# Mutational analysis of an antibody Fv against an SseB-like protein

The binder covers a surface of strands and loops near the target's C-terminus, where hydrophobic side chains and exposed backbone lie beside acidic residues. The target is a type III secretion system SseB-like protein from Pseudonocardiaceae. All structures and binding outcomes are computed, and none is measured.

Target: MSVVDAARITAMADALSVPDGGFSVNPQDGSDVSSGYAVSVHPEHERVFDRPVTSDDLRAYIADTANALALPGRVLGGWHDPNTGRVYLDVSVVTADLSDAVRLAQDAGQIAVFDFSAMSSIPVAAAA

Starting Fv: VH: EVQLVESGGGVVQPGGSLRLSCAASGFTLDKHVMSWIRQAPGKGLEWVSGIGGRDGATYYRDSVKGRFTISRDNSRKTLYLQMNSLRAEDTAVYYCARLQFDRQGFNYYLYWGQGTTVTVSS VL: DIVMTQTPLSLPVTPGEPASISCRSNQDLTVGENLAYLEWYLQKPGQSPRLLIYKLSTRASGVPDRFSGSGAGTDFTLRISRVEAEDVGVYYCMQQLQYPPTFGQGTKVDIK

The two are predicted to dock like this:
Amino acid sequence: MSVVDAARITAMADALSVPDGGFSVNPQDGSDVSSGYAVSVHPEHERVFDRPVTSDDLRAYIADTANALALPGRVLGGWHDPNTGRVYLDVSVVTADLSDAVRLAQDAGQIAVFDFSAMSSIPVAAAA
Amino acid sequence: EVQLVESGGGVVQPGGSLRLSCAASGFTLDKHVMSWIRQAPGKGLEWVSGIGGRDGATYYRDSVKGRFTISRDNSRKTLYLQMNSLRAEDTAVYYCARLQFDRQGFNYYLYWGQGTTVTVSS
Amino acid sequence: DIVMTQTPLSLPVTPGEPASISCRSNQDLTVGENLAYLEWYLQKPGQSPRLLIYKLSTRASGVPDRFSGSGAGTDFTLRISRVEAEDVGVYYCMQQLQYPPTFGQGTKVDIK
């Protein structure tokens, strides 16, 4: 648990405070994730807020999802949806290979993967 | 506040060139897919070109491939469309638009500029 | 390319009455229950396009609940339950299942 010091948590909360703001963080070292394909393999850990998210909310989320975050390839994610005003927190897995990501998404019942290089979603239906 | 402002439109002869600009503010340009969408006079909307967020991969509709080049300057927060070998059918209002994604895996155009007009005539 | 066909292309309306616009694709756009790679945009006179509906039936922020989207497979409908004067403009459906994204021809909604 070396990733989330107080300054990092503050920066994450600040990022979520603006529409379309967010983060994608490797929980093992605190680094930003910038490549690969993310798949939501932990849908039970998605948390949705209809209010501003605080540093305390982030600390609670990290504690609540610690076992999932400890698994290989996991990414701690947050996003302020500019269309609805909702804030999402989640844990995903990132893989380098699109066909692996599509297979993981199919197995998890997900309809899309997120391409960090393109910064957009790829429909499983279009990639299968 | 996200804002997109297009410029660089004008009147040009067939075979000529123009470069359109889209000044972006309120966001980090290379964290989003940016697109050009056009509308010929009295006609519908037509997607023209897009550029990927971090990877900068470029996409074009078939009718503009080889003639148009989408690019960006992240430090100046500006998206460009270089248009060469212009034809009368390229006459349109050109919109700059930002693709948005949601966590359910859908993409949509939430932010649009006001448009800039390109007229290709003799 | 996925072809999107709108009907009607012109729709004169009386304020207070319902209106419906049909959009048909040449490929299945649906995903799971009540989701599709289908969006609706409105372009009011002299303005840029504005997102109304995405994911088949989800209204964008600030869009009144008199607007609703529905459909399945290749057949989709935008419904305005009670047309108001500010609803005049051209409505476009659009698919984003695959590149290039493509629009319908547009439906011009106008007051009779």
């Amino acid at each position: 648990m070396s990733v989330v010091d107080a300054a990092r948590i503050t920066a994450m909360a600040d990022a979520l405070s603006v529409p379309d703001g967010g983060f994608s963080v490797n929980p093992q070292d605190g680094s930003d994730v910038s490549s690969g394909y993310a798949v939501s393999v932990h849908p039970e850990h998605e948390r949705v807020f209809d209010r501003p998210v605080t540093s305390d909310d982030l600390r609670a989320y990290i504690a609540d999802t610690a076992n999932a975050l400890a698994l290989p390839g996991r990414v701690l994610g947050g996003w302020h949806d500019p269309n609805t005003g909702r804030v999402y927190l989640d844990v995903s897995v990132v893989t380098a290979d699109l066909s692996d990501a599509v297979r993981l998404a199919q197995d998890a019942g997900q309809i899309a993967v997120f391409d960090f290089s393109a910064m957009s979603s790829i429909p499983v239906a279009a990639a299968a | 506040e996200v804002q997109l402002v297009e410029s660089g439109g004008g009147v040009v002869q067939p075979g000529g060139s123009l470069r359109l600009s889209c000044a972006a503010s309120g966001f980090t340009l290379d964290k989003h897919v940016m697109s050009w969408i056009r509308q010929a006079p009295g006609k519908g909307l037509e997607w023209v070109s897009g550029i990927g967020g971090r990877d900068g991969a470029t996409y074009y509709r078939d009718s503009v491939k080889g003639r148009f080049t989408i690019s960006r300057d992240n430090s100046r927060k500006t998206l460009y469309l270089q248009m060469n070998s212009l034809r009368a059918e390229d006459t349109a209002v050109y919109y700059c638009a930002r693709l948005q994604f949601d966590r359910q895996g859908f993409n949509y155009y939430l932010y649009w500029g006001q448009g800039t007009t390109v007229t290709v005539s003799s | 390319d996925i072809v999107m066909t709108q009907t009607p292309l012109s729709l004169p309306v009386t304020p207070g009455e319902p209106a419906s616009i049909s959009c048909r694709s040449n490929q299945d756009l649906t995903v799971g229950e009540n989701l599709a790679y289908l969006e609706w945009y409105l372009q009011k006179p002299g303005q840029s396009p504005r997102l109304l509906i995405y994911k088949l039936s989800t209204r964008a922020s600030g869009v009144p609940d008199r607007f609703s989207g529905s459909g399945a497979g290749t057949d989709f409908t935008l419904r305005i339950s009670r047309v108001e004067a500010e609803d005049v403009g051209v409505y476009y459906c659009m698919q984003q299942l695959q590149y290039p994204p493509t629009f319908g021809q547009g439906t011009k909604v106008d007051i009779k």

Binder residues carry the prefix HC (heavy chain) or LC (light chain), and unprefixed residues belong to the target. Numbering is sequential along each chain. Each step mutates the template, the best design so far.

## 1. HC D30T, HC D55R

HC D30 in CDR-H1 grazes M119. HC D55 in CDR-H2 lies against S117 and A118, shares a backbone hydrogen bond with S117, and sits near the like-charged D115.

Versus the template, this variant is probably a far weaker binder. It cannot be placed reliably on the target, so the cause is unclear. Any benefit from reversing the charge near D115 appears to be outweighed.

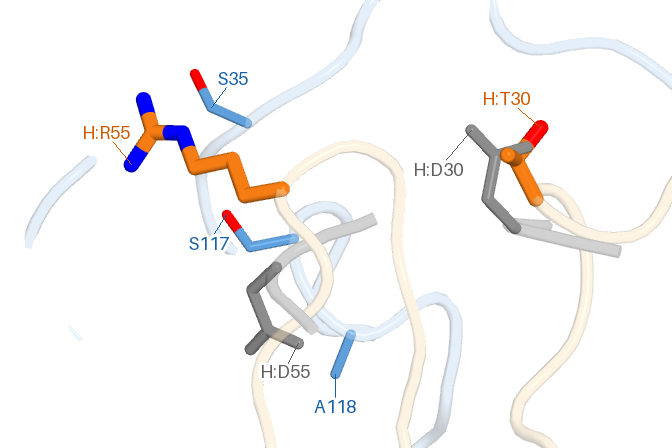
HC D55R and HC D30T with S35, S117 and A118, showing old side chains in gray, new ones in orange and target residues in blue. These views use one predicted model apiece and draw its polar contacts as dashes; only those that persist from model to model count as bonds in the text.

## 2. HC L110V, HC Y111W

In CDR-H3, HC L110 rests on P82 and N83, while HC Y111 just reaches P82.

Following these mutations, the Fv is expected to bind about as tightly as the template, which is retained. The shorter valine loses contact and the larger tryptophan covers P82, so the changes may offset each other.

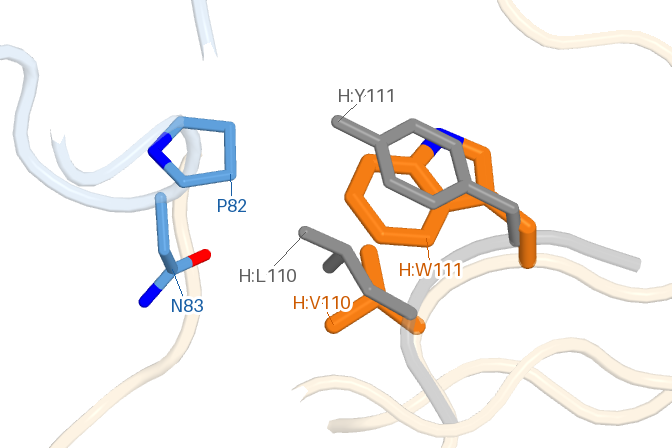
HC L110V and HC Y111W with P82 and N83.

## 3. HC G52S, LC Y37R

HC G52 in CDR-H2 grazes A118. LC Y37 in CDR-L1 contacts P123 and hydrogen-bonds to the I111 backbone.

The pair is a predicted winner for binding and becomes the template. Serine fits against A118, and arginine preserves the tyrosine's contacts. HC R54 and HC R103 gain hydrogen bonds to the backbones of F116 and F23, respectively. A snugger CDR-H2 may contribute, but neither mutation is tested alone.

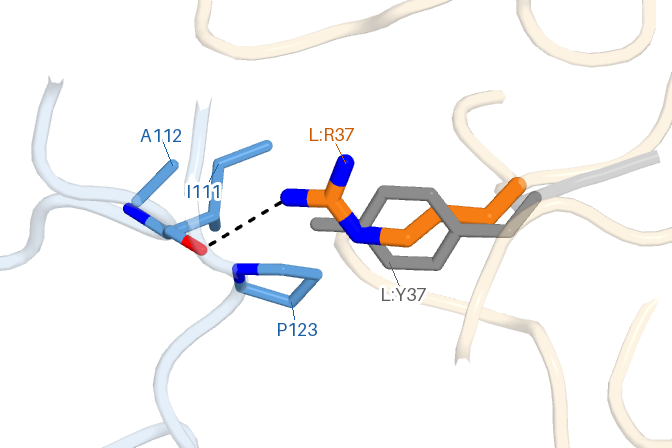
LC Y37R with I111, A112 and P123.

## 4. HC F101M, HC G105L, HC N107E, LC R37Y

In CDR-H3, HC F101 contacts F114 and M119, HC G105 skims A112 and S121, and HC N107 hydrogen-bonds to the S121 backbone. LC R37, which reverts to tyrosine, engages I111 and P123.

This variant is probably a stronger binder than the template, and all four mutations carry forward. Leucine spreads across A112, V113 and F114, with its backbone bonded to S121. Methionine meets F114, S120 and S121, glutamate adds a hydrogen bond to S121, and tyrosine keeps only P123. Burying more of the hydrophobic strand plausibly helps, although the credit cannot be divided.

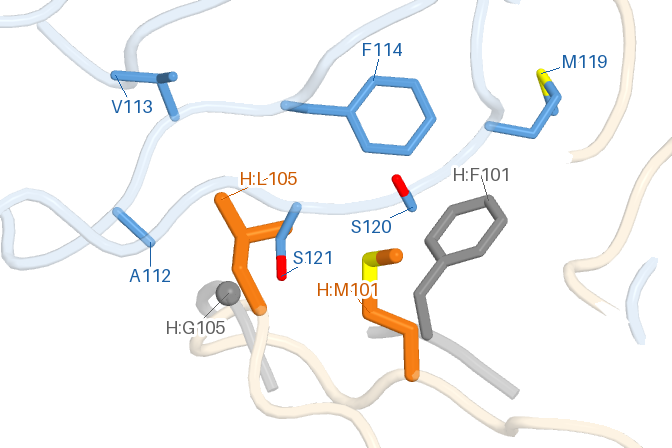
HC F101M and HC G105L with A112–F114 and M119–S121.

## 5. HC M101P, LC Y37F

HC M101 lies against F114, S120 and S121, and LC Y37 against P123.

After these mutations, predicted binding is about equal, and the template stands. Proline only brushes W79, while phenylalanine touches both I111 and P123. Either the methionine's contacts are dispensable or gains elsewhere compensate.

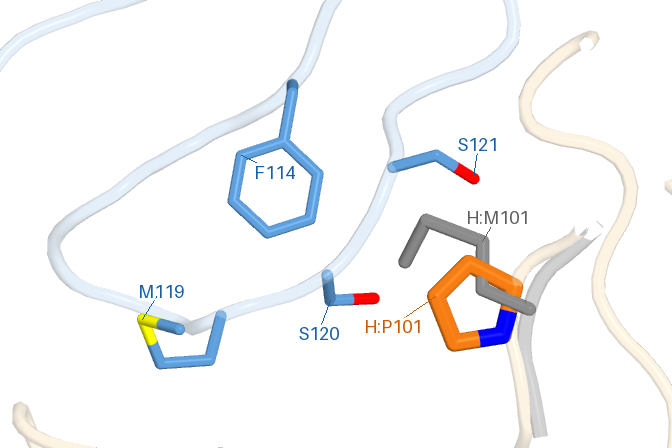
HC M101P with F114 and M119–S121.

## 6. HC G53A, HC L105I, HC E107V

HC G53 in CDR-H2 shares a backbone hydrogen bond with A118. HC L105 covers A112–F114, and HC E107 touches S120 and hydrogen-bonds to S121.

The set is a predicted loser by a wide margin, and no dependable complex emerges. Alanine may crowd the backbone pairing, the β-branched residues may distort CDR-H3, and valine cannot form side-chain hydrogen bonds.

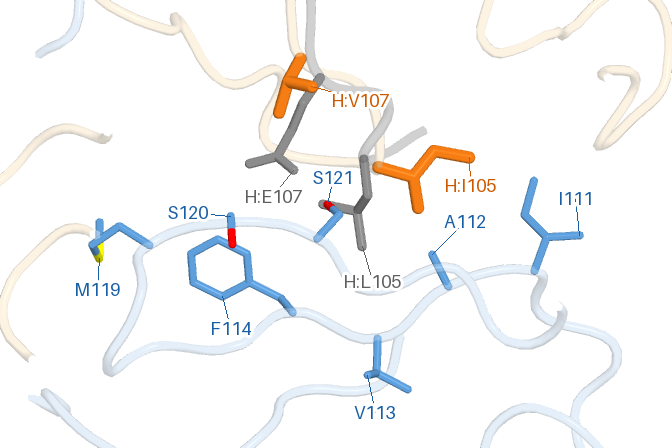
HC L105I and HC E107V with I111–F114 and M119–S121.

## 7. HC S52G, HC R98G, HC L105P, LC L97I

HC S52 contacts A118, HC R98 in CDR-H3 forms a salt bridge with D20, and HC L105 covers A112–F114. LC L97 in CDR-L3 rests on P123.

Against the template, this is probably a much weaker binder. Its position on the target is uncertain. Removing the salt bridge and constraining the loop with proline are both plausible causes.

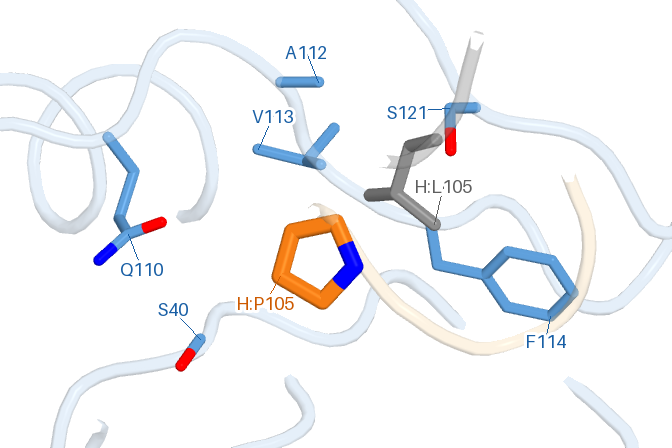
HC L105P with A112–F114 and S121.

## 8. HC K31E, HC V33M, HC L105D

In CDR-H1, HC K31 grazes M119 and HC V33 skims A118–S120. HC L105 lies across A112–F114.

With these mutations, the Fv is expected to bind far less tightly than the template. Glutamate still grazes M119, methionine finds no lasting contact, and aspartate holds only S121. A charged side chain likely suits the hydrophobic strand poorly, though the CDR-H1 mutations may also cost.

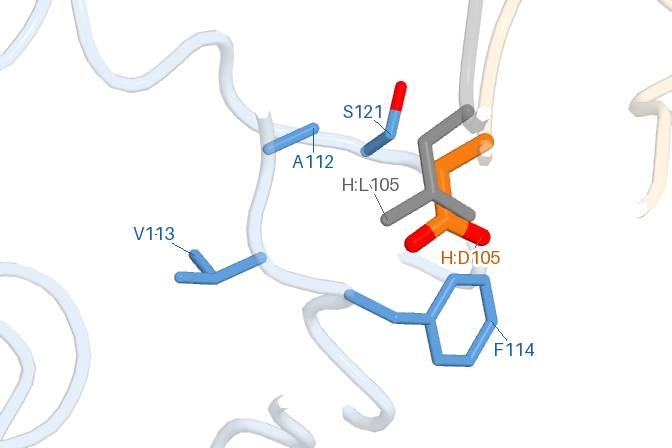
HC L105D with A112–F114 and S121.

## 9. HC D30N, HC R54Q, HC L105V, LC L97A

HC D30 grazes M119. HC R54 in CDR-H2 touches M119 and hydrogen-bonds to the backbones of S34, F116 and S117. HC L105 covers A112–F114, and LC L97 meets P123.

The combination is a heavy loser for predicted binding. Asparagine remains peripheral and glutamine keeps the hydrogen bonds. However, valine no longer reaches V113 or F114, and both LC A97 and LC Y37 let go of P123. Reduced hydrophobic contact is a likely explanation.

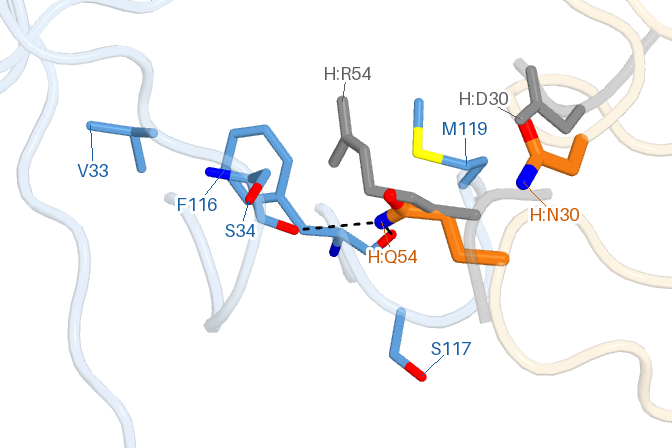
HC R54Q and HC D30N with S34, F116, S117 and M119.

## 10. HC V33L, LC L35F

HC V33 lightly contacts A118–S120, and LC L35 in CDR-L1 just reaches I111.

Relative to the template, this variant is probably far weaker. Leucine makes no persistent contact, and phenylalanine still only brushes I111. These small changes do not explain so large a drop.

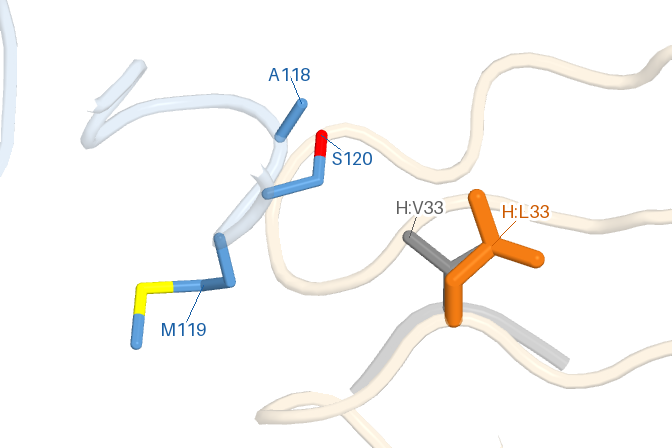
HC V33L with A118, M119 and S120.

## 11. HC S52W, HC E107D

HC S52 sits against A118. HC E107 touches S120 and hydrogen-bonds to both the backbone and side chain of S121.

Following these mutations, modelled binding is much weaker than the template's. Tryptophan keeps A118 and bonds to S120, but nearby HC R54 loses its bond to F116. Aspartate retains only the S121 side-chain bond. The bulky ring may displace CDR-H2, and the shorter acid may lack reach.

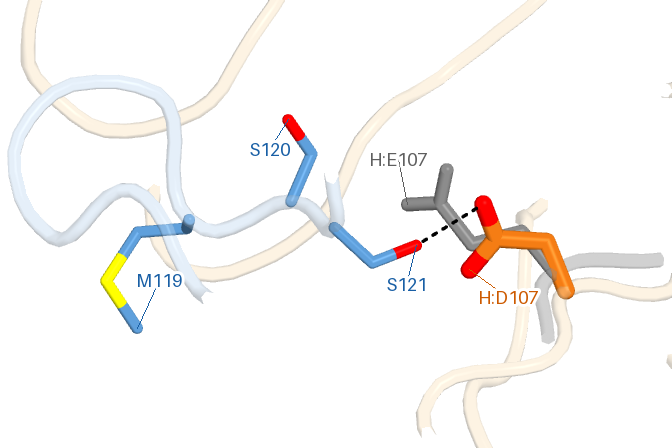
HC E107D with M119, S120 and S121.

## 12. HC R103Y, HC L105G

HC R103 in CDR-H3 forms salt bridges with E46 and D90 and lies against W79 and Y88. HC L105 covers A112–F114.

The pair is a predicted loser against the template. Tyrosine touches E46, W79 and Y88 but cannot pair charges, and glycine keeps only the backbone bond to S121. Either loss could account for the decline.

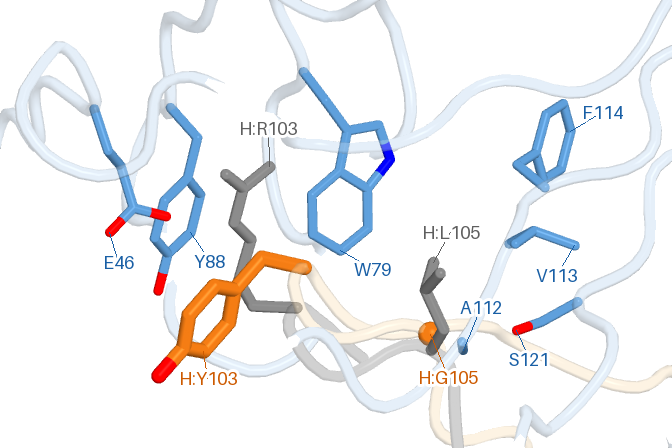
HC R103Y and HC L105G with E46, W79, Y88, A112–F114 and S121.

## 13. LC E33P, LC Q98V, LC Y99R

LC E33 lies in CDR-L1, and LC Q98 and LC Y99 in CDR-L3. None touches the target consistently.

Versus the template, this variant is probably the stronger binder, and it becomes the new template. The new residues also stay clear of the target, while HC Y108 gains a hydrogen bond to N83. The effect is presumably indirect, perhaps through loop shape or a more positive charge facing an acidic target.

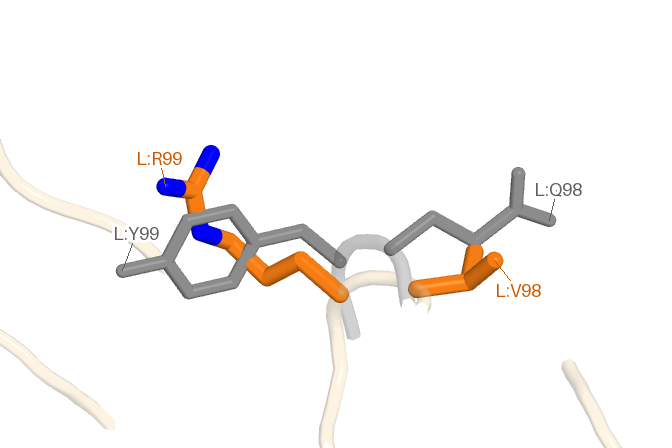
LC Q98V and LC Y99R, with no target residue close enough to draw.

## 14. HC G53R, HC R103Y, HC F106Y, LC L35W

HC G53 pairs with the A118 backbone, and HC R103 engages E46, D90 and Y88. HC F106 in CDR-H3 rests on I111, which LC L35 grazes.

After these mutations, the Fv is expected to bind far less tightly than the template. HC Y106 and LC W35 both contact I111, and HC Y103 trades the salt bridges for a hydrogen bond to D90. HC R53 moves to M119, and CDR-H2 loses backbone bonds to S117 and A118. The added aromatic contact apparently cannot offset these losses.

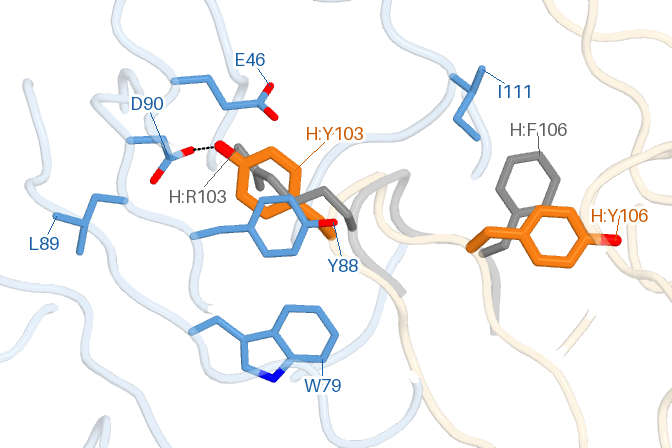
HC R103Y and HC F106Y with E46, W79, Y88, D90 and I111.

## Final design and interface preferences

The best design comes from step 13 and is predicted to bind far better than the starting Fv. It carries HC G52S, HC F101M, HC G105L, HC N107E, LC E33P, LC Q98V and LC Y99R.

Final Fv: VH: EVQLVESGGGVVQPGGSLRLSCAASGFTLDKHVMSWIRQAPGKGLEWVSGISGRDGATYYRDSVKGRFTISRDNSRKTLYLQMNSLRAEDTAVYYCARLQMDRQLFEYYLYWGQGTTVTVSS VL: DIVMTQTPLSLPVTPGEPASISCRSNQDLTVGPNLAYLEWYLQKPGQSPRLLIYKLSTRASGVPDRFSGSGAGTDFTLRISRVEAEDVGVYYCMQQLVRPPTFGQGTKVDIK

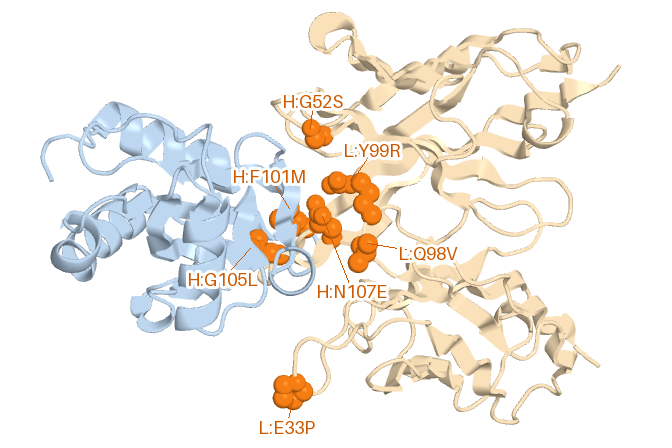
The final complex, with the target in pale blue, the binder in pale orange and side chains that differ from the start as orange spheres.

Because every step combines mutations, preferences at single positions are inferences. In CDR-H3, the predictions favor leucine at HC 105 to span A112–F114, glutamate at HC 107 to reach S120 and S121, and arginines at HC 98 for D20 and HC 103 for E46 and D90. In CDR-H2, they favor a small residue at HC 52 and glycine at HC 53, allowing backbone pairing with S117 and A118. Hydrophobic side chains complete the interface, with HC F106 and LC V31 on I111, and LC Y37 and LC L97 on P123.

HC 101, HC 110, HC 111 and LC 37 appear more tolerant. The predictions disfavor designs that crowd HC 52 or HC 53, enlarge HC V33, remove the salt bridges, or replace HC L105 or HC E107, even with close chemical relatives.